The target is a plastocyanin/azurin family copper-binding protein from Rhodobacterales: MEPEYLMVQPGDTVKFIAADPGHNAATIAGMIPGDGRKFVGKINEEIEVILTDAGIWGIKCSPHYTMGMVMLIQVGDTPANEADLPDNLPDAARQRMLDILERRDAES

The starting design is a 75-residue minibinder: NYITGLWEADIDTFDDDIKYAYVELKKNDNLYVRLFDKDMKELKAIKGKLVYFSREIGSLAFEDKDGDHRFLYKQ

Computed backbone of the complex, before any changes:
């Protein structure tokens, strides 16, 4: 998923574009901040969502989740860290998120 | 066929108590899907239409009667 780490502010709209067939965008359970609403896009559906709650949102491509097709969205000023990752992530998804954090830190 | 059988339910597209699904592939990509809890107690059954399948990934999606997509993973 591109970008793998997106920074936005509360109330920003994020658009998930269906560039290739067989993909969606969905929230990951345990990675929805505050009172944020979960969403599950249909396969091949382009969706726009408004992220009102500050915090770290975990996003998956549902059919490719177990292969680690995931991304992170930082809403607001607090960066993601390892403690934000729930215990029940598939191994490939957890490792991908750790790699995302490492790449983000290397760019600072 | 590979599709007929037991799958794990995606927590984000099924009710919290549903953990497994037994899928039966019918004609024209129609599915009959029996839903189970963590103890393999049958809770209900639904119909769906196959919209995505990958044997390599072990991943399946179907469209329910309301047009929503639901996701299953091979054990």
């Amino acid at each position: 998923m591109e970008p793998e780490y997106l920074m936005v502010q509360p109330g920003d709209t994020v658009k998930f574009i269906a560039a290739d067939p067989g993909h969606n965008a969905a929230t990951i359970a345990g990675m929805i901040p505050g009172d944020g609403r979960k969403f599950v896009g249909k396969i091949n559906e382009e969706i726009e969502v408004i992220l009102t709650d500050a915090g770290i949102w975990g996003i998956k491509c549902s059919p490719h989740y177990t292969m680690g097709m995931v991304m992170l969205i930082q809403v607001g000023d607090t960066p993601a860290n390892e403690a934000d990752l729930p215990d029940n992530l598939p191994d490939a998804a957890r490792q991908r998120m750790l790699d995302i954090l490492e790449r983000r830190d290397a760019e600072s | 066929n590979y599709i007929t059988g037991l799958w794990e339910a995606d927590i984000d597209t099924f009710d919290d108590d549903i953990k497994y699904a037994y899928v039966e592939l019918k004609k024209n990509d129609n599915l009959y899907v029996r839903l189970f809890d963590k103890d393999m107690k049958e809770l209900k059954a639904i119909k769906g239409k196959l919209v995505y399948f990958s044997r390599e990934i072990g991943s399946l999606a179907f469209e329910d009667k309301d047009g929503d997509h639901r996701f299953l993973y091979k054990q």

The site lies mostly on target loops, around Ala29, Lys38 to Ile43 and Ser62 to His64, with Lys60 on a strand and Tyr65 to Met67 in a helix. Every structure and outcome here comes from computer prediction, not measurement. Each trial makes substitutions in the parent, the best binder so far.

## Trial 1: Y52F+F71H

Binder Tyr52 hydrogen-bonds to target His64 and, like binder Phe71, lies against target Ile43 and Pro63. Is Y52F+F71H predicted to hurt or help binding?

Result: It hurts, and the parent stays. Both new rings keep their neighbours, but the His64 hydrogen bond disappears. That loss, or a polar histidine on a hydrophobic patch, could be responsible.

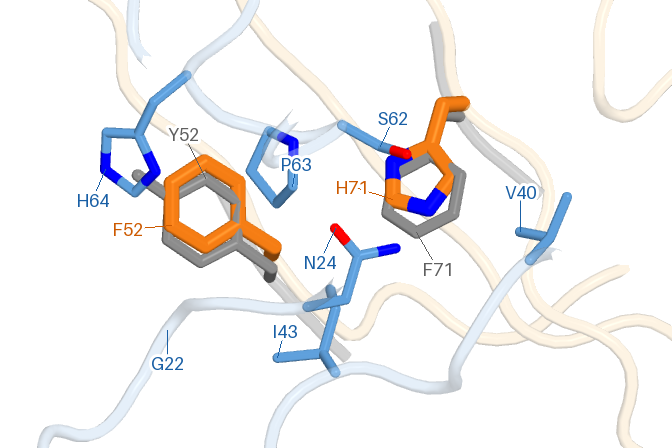
Y52F+F71H near target Ile43, Pro63 and His64, with old side chains gray, new ones orange and target residues blue. Dashes in these pictures mark polar contacts in a single prediction; the discussion ignores those that don't recur across predictions.

## Trial 2: D12H+F71M

Binder loop residue Asp12 forms a salt bridge with target Lys60 and hydrogen bonds with Ala29 and Lys38. Binder Phe71 covers target Ile43, Ser62 and Pro63. Is D12H+F71M a favourable change for predicted binding?

Result: No, it is strongly unfavourable and is dropped. No reliable complex emerges. Crowding at position 12 and losing the ring at 71 are both plausible causes.

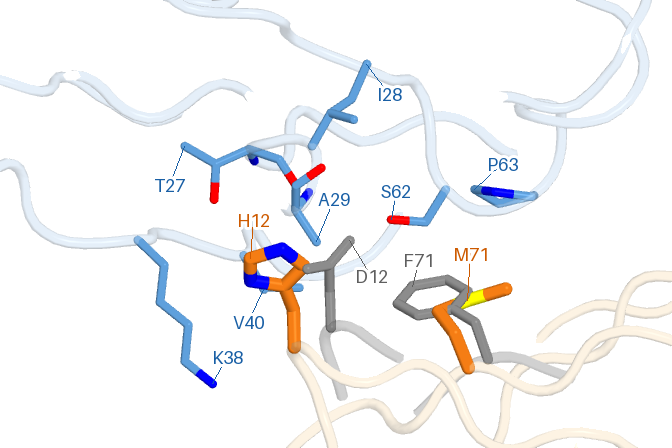
D12H+F71M near target Ala29, Lys38, Ser62 and Pro63.

## Trial 3: Y32K+H69Q

Binder Tyr32 has no lasting target contact, while binder His69 rests on target Lys42 and Ile43 and hydrogen-bonds to Ile43's backbone. Is Y32K+H69Q expected to hold on as well as before?

Result: Yes, about as well, so the parent stays. Binder Lys32 makes no steady contact either, and Gln69 reproduces histidine's contacts, probably because it offers similar reach and polar groups.

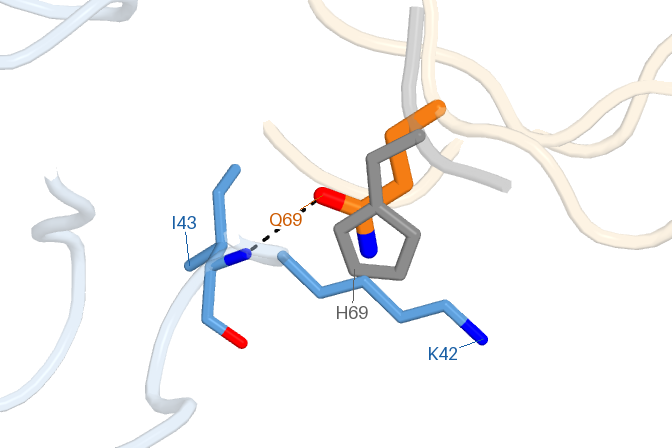
H69Q beside target Lys42 and Ile43.

## Trial 4: A61E+Y73F

Binder Ala61 grazes target Ile43. Binder Tyr73 hydrogen-bonds to target Ser62's backbone and touches Tyr65 and Thr66. Imagine a version differing only by A61E+Y73F: how does its predicted affinity compare?

Result: It is comparable, and the parent stays. Binder Glu61 meets target Lys42 and hydrogen-bonds to Ile43's backbone, while Phe73 settles on target Ser62 and Pro63. Binder positions 52, 59, 67 and 73 lose hydrogen bonds, so gains and losses may cancel.

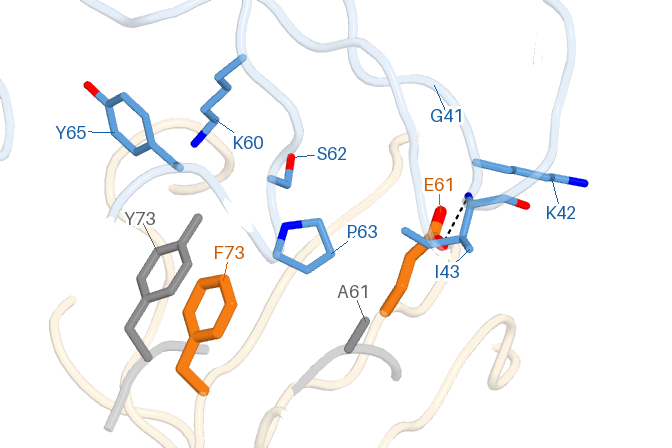
A61E+Y73F near target Lys42, Ile43, Ser62 and Pro63.

## Trial 5: D12W+H69K

Binder Asp12 pairs with target Lys60, and binder His69 lies on target Lys42 and Ile43. Is D12W+H69K a predicted improvement?

Result: No, it is a large step backward and is discarded. The binder has no convincing placement. Tryptophan may be too bulky, or the new lysine may repel target Lys42.

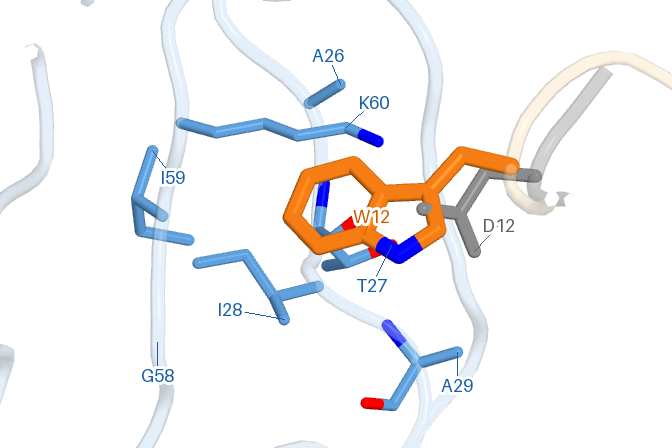
D12W, laid onto the parent's pose, near target Thr27, Ala29 and Lys60.

## Trial 6: D12T

Binder Asp12 bonds to target Lys60, Lys38 and the backbone of Ala29. Does D12T sacrifice predicted binding strength?

Result: No, strength improves, and this becomes the parent. Binder Thr12 trades the salt bridge for a hydrogen bond to target Lys60, keeps the Lys38 bond, and bonds to Thr27's backbone in place of Ala29's. A compact polar side chain seems to matter more here than charge.

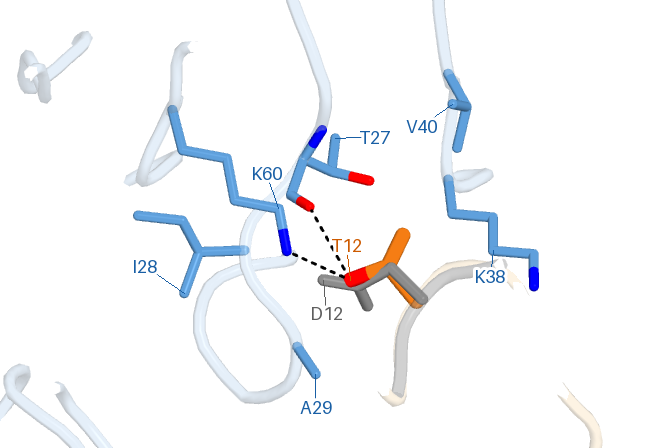
D12T among target Thr27, Ala29, Lys38 and Lys60.

## Trial 7: I11M+D17E

Binder loop residue Ile11 leans on target Ala29, and binder Asp17 makes no steady contact. Does I11M+D17E hurt or help modelled binding?

Result: It helps, and both substitutions carry forward. Binder Met11 keeps target Ala29 and also reaches Asn88, while Glu17 remains uninvolved. Methionine's longer, flexible chain may explain the gain, but neither change is tested alone.

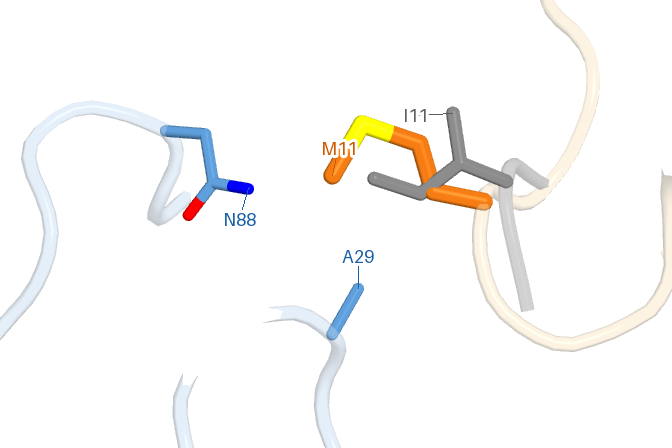
I11M beside target Ala29 and Asn88.

## Trial 8: M11L+V51E

Binder Met11 touches target Ala29 and Asn88, and binder strand residue Val51 just brushes target Ile43. Is M11L+V51E favourable for predicted binding?

Result: No, it is very unfavourable and is dropped. The prediction finds no dependable arrangement. Leucine may lack methionine's reach, or glutamate may sit poorly near the hydrophobic Ile43.

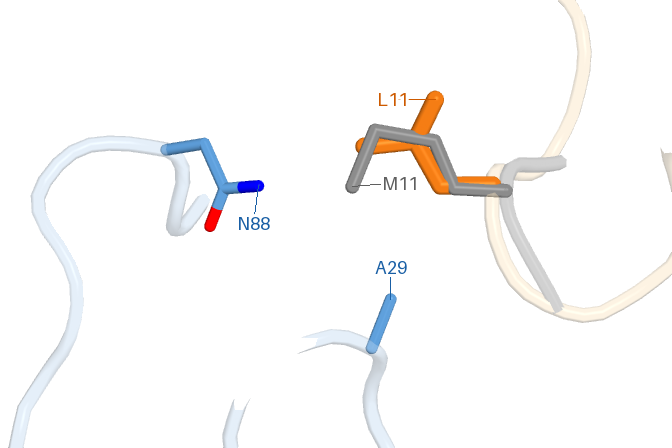
M11L near target Ala29 and Asn88.

## Trial 9: K47D

Binder Lys47 sits on a strand without persistent target contact. Is K47D predicted to hold on as well as the parent?

Result: Yes, about equally well, so the parent stays. Binder Asp47 also misses the target, which probably explains why reversing the charge matters little.

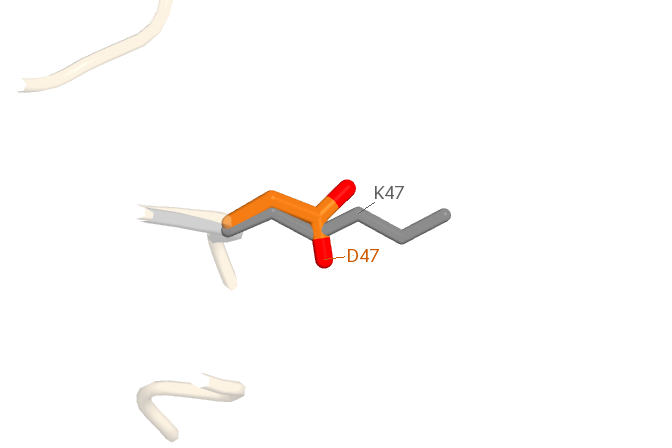
K47D, with no target residue close enough to draw.

## Trial 10: I57V+H69Y

Binder loop residue Ile57 touches target Met67, and binder His69 engages target Lys42 and Ile43. With I57V+H69Y, how does expected affinity compare?

Result: It is far lower, and the parent stays. Binder Val57 touches target His64 and Met67, but Tyr69 loses Ile43, and binder Gly67 loses its hydrogen bond to target Lys42. Tyrosine may be too large for this edge, though valine could share the blame.

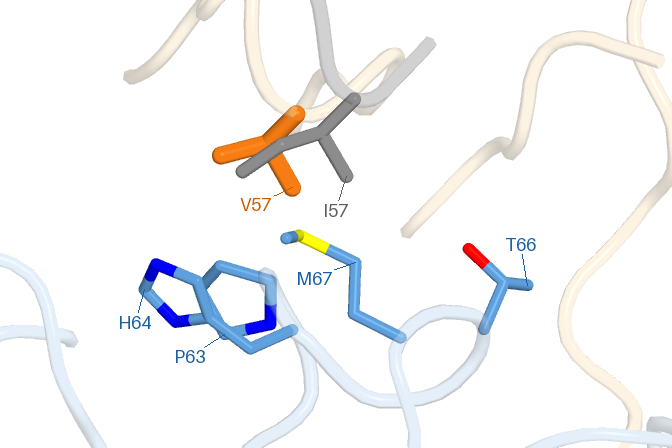
I57V near target His64 and Met67.

## Trial 11: F71V+Y73E

On one binder strand, Phe71 and Tyr73 together cover target Ile43, Ser62, Pro63, Tyr65 and Thr66. Does F71V+Y73E improve on the parent's computed binding?

Result: No, it falls far behind and is discarded. No credible complex forms in the prediction, probably because removing both rings strips away a broad packing surface.

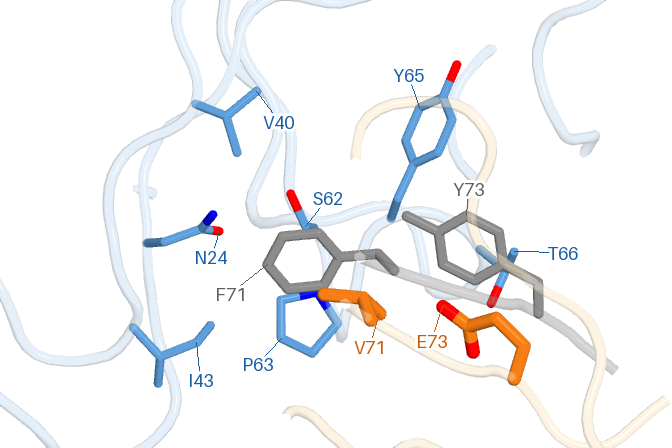
F71V+Y73E near target Ile43, Ser62, Pro63 and Tyr65.

## Trial 12: G67P+Y73F

Binder Gly67 makes a backbone hydrogen bond to target Lys42, and binder Tyr73 bonds to target Ser62. Does G67P+Y73F sacrifice predicted strength?

Result: Yes, heavily, and the parent stays. The binder's position becomes uncertain. Y73F was tolerated alongside A61E, so suspicion falls on proline, whose rigid ring could distort the strand.

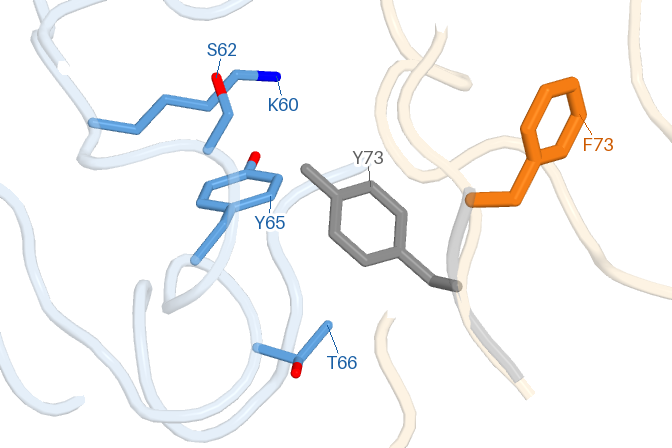
Y73F, laid onto the parent's pose, near target Ser62, Tyr65 and Thr66.

## Trial 13: G67D+F71M

Binder Gly67 bonds to target Lys42, and binder Phe71 sits over target Ile43, Ser62 and Pro63. Should G67D+F71M hurt or help predicted binding?

Result: It hurts badly and is dropped. There is no trustworthy structure to inspect. Position 67 may need glycine's flexibility, but F71M also appeared in an earlier steep decline and could suffice.

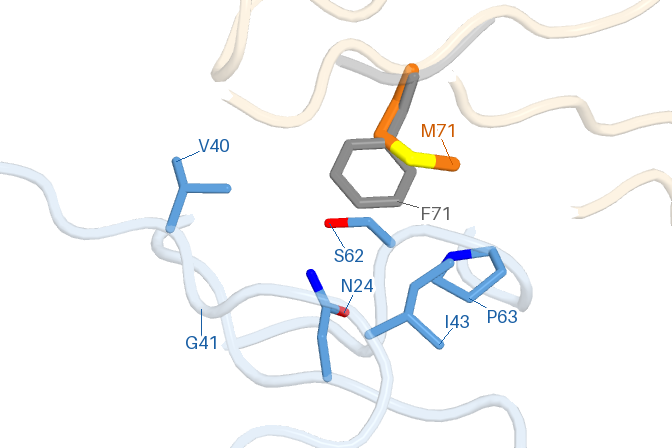
F71M, laid onto the parent's pose, near target Ile43, Ser62 and Pro63.

## Trial 14: I57L

Binder Ile57 rests against Met67 in the target's helix. Is I57L favourable for modelled binding?

Result: No, it is unfavourable, so the parent stays. Binder Leu57 keeps target Met67 and adds His64, so the contacts do not explain the decline. Isoleucine's particular shape may simply fit better.

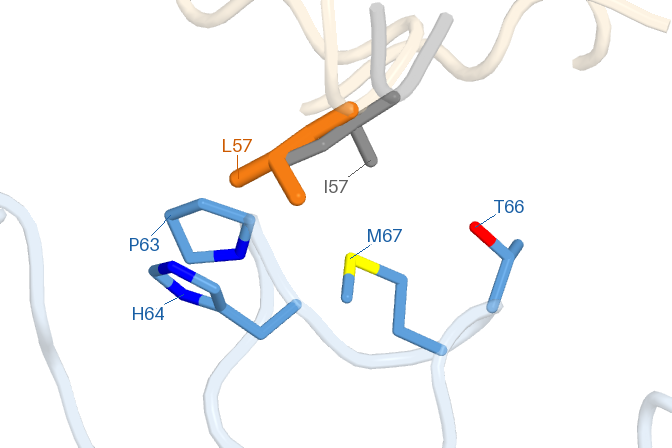
I57L beside target His64 and Met67.

## Trial 15: S59T

Binder strand residue Ser59 touches target Pro63 and hydrogen-bonds to its backbone. Is S59T expected to hold on as well as before?

Result: No, it holds less well and is dropped. Binder Thr59 keeps both interactions, leaving the cause unclear, although its extra methyl group might crowd the site.

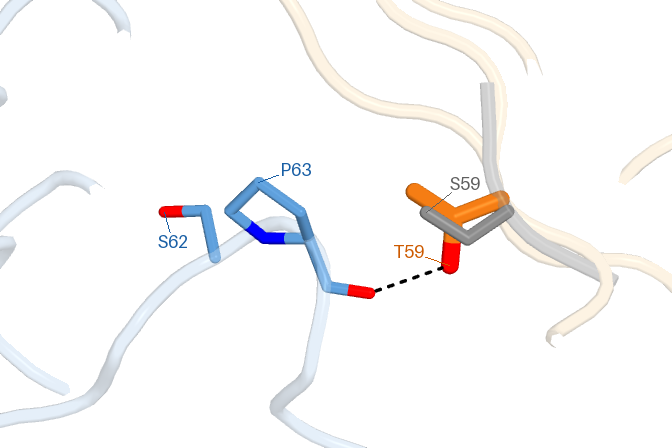
S59T beside target Ser62 and Pro63.

## Trial 16: T13S+R55E

Binder Thr13 touches target Val40, while binder Arg55, on another loop, has no steady contact. With T13S+R55E, how does predicted affinity compare?

Result: It is higher, and this becomes the parent. Binder Ser13 keeps target Val40, and Glu55 makes no lasting contact. Binder Thr12 now lies against target Lys38, and binder Phe71 reaches Val40. The smaller serine may allow closer seating, but the charge reversal could also contribute.

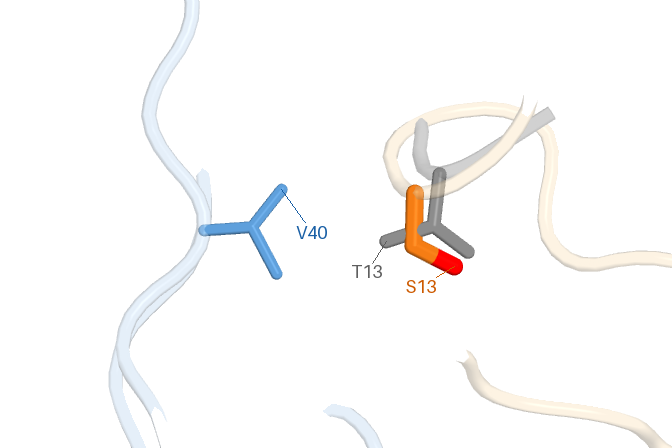
T13S beside target Val40.

## Trial 17: M11S+F71L

Binder Met11 lies on target Ala29, and binder Phe71 spans target Val40, Ile43, Ser62 and Pro63. Is M11S+F71L a predicted improvement?

Result: No, it is a large step backward, and the parent stays. Binder Ser11 hardly reaches target Ala29, and Leu71 loses target Val40 and Ile43. Both changes shrink hydrophobic contact, the likely cause.

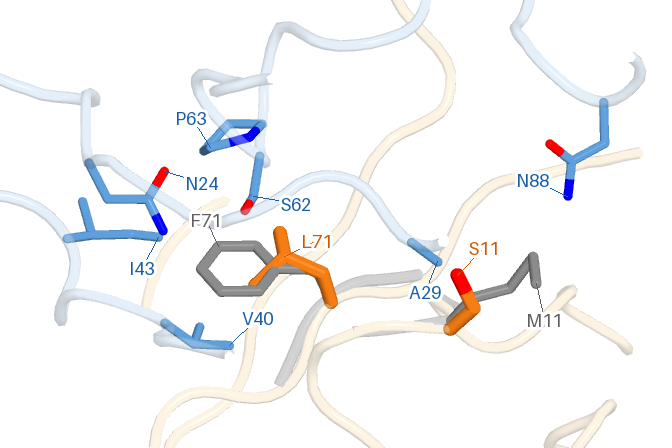
M11S+F71L near target Ala29, Val40, Ile43 and Pro63.

## What the target wants

The best design carries I11M+D12T+T13S+D17E+R55E and has far better predicted binding than the start, with a confidently modelled interface: NYITGLWEADMTSFDDEIKYAYVELKKNDNLYVRLFDKDMKELKAIKGKLVYFSEEIGSLAFEDKDGDHRFLYKQ

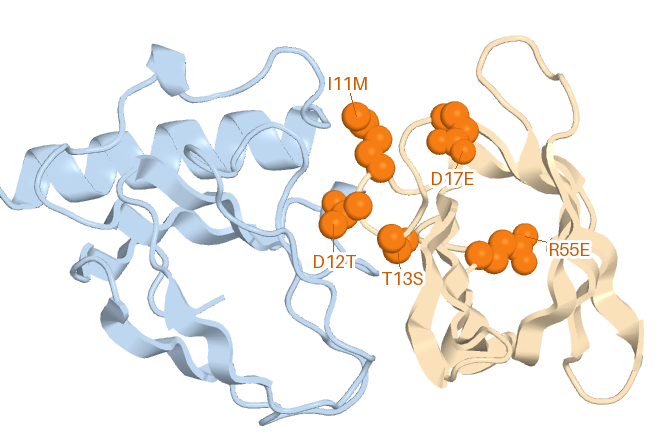
The final complex, with the target pale blue, the binder pale orange and side chains changed from the start as orange spheres.

In the binder's loop, the predictions favor methionine at 11 against target Ala29, a compact hydrogen-bonding threonine at 12 between target Thr27, Lys38 and Lys60, and a small serine at 13 beside target Val40. Binder Asp10, never varied, supplies a salt bridge to target Lys60.

Around target Ile43 and Ser62 to Met67, they favor aromatic rings at binder positions 52, 71 and 73, with Ile57 and Ser59 unchanged. Facing target Lys42, they favor glycine at binder 67 and histidine or glutamine at 69.

They argue against bulky rings at binder 12, replacing Phe71 or Gly67, and lysine or tyrosine at 69, although these warnings all rest on paired substitutions. Even the conservative I57L and S59T weaken predicted binding on their own.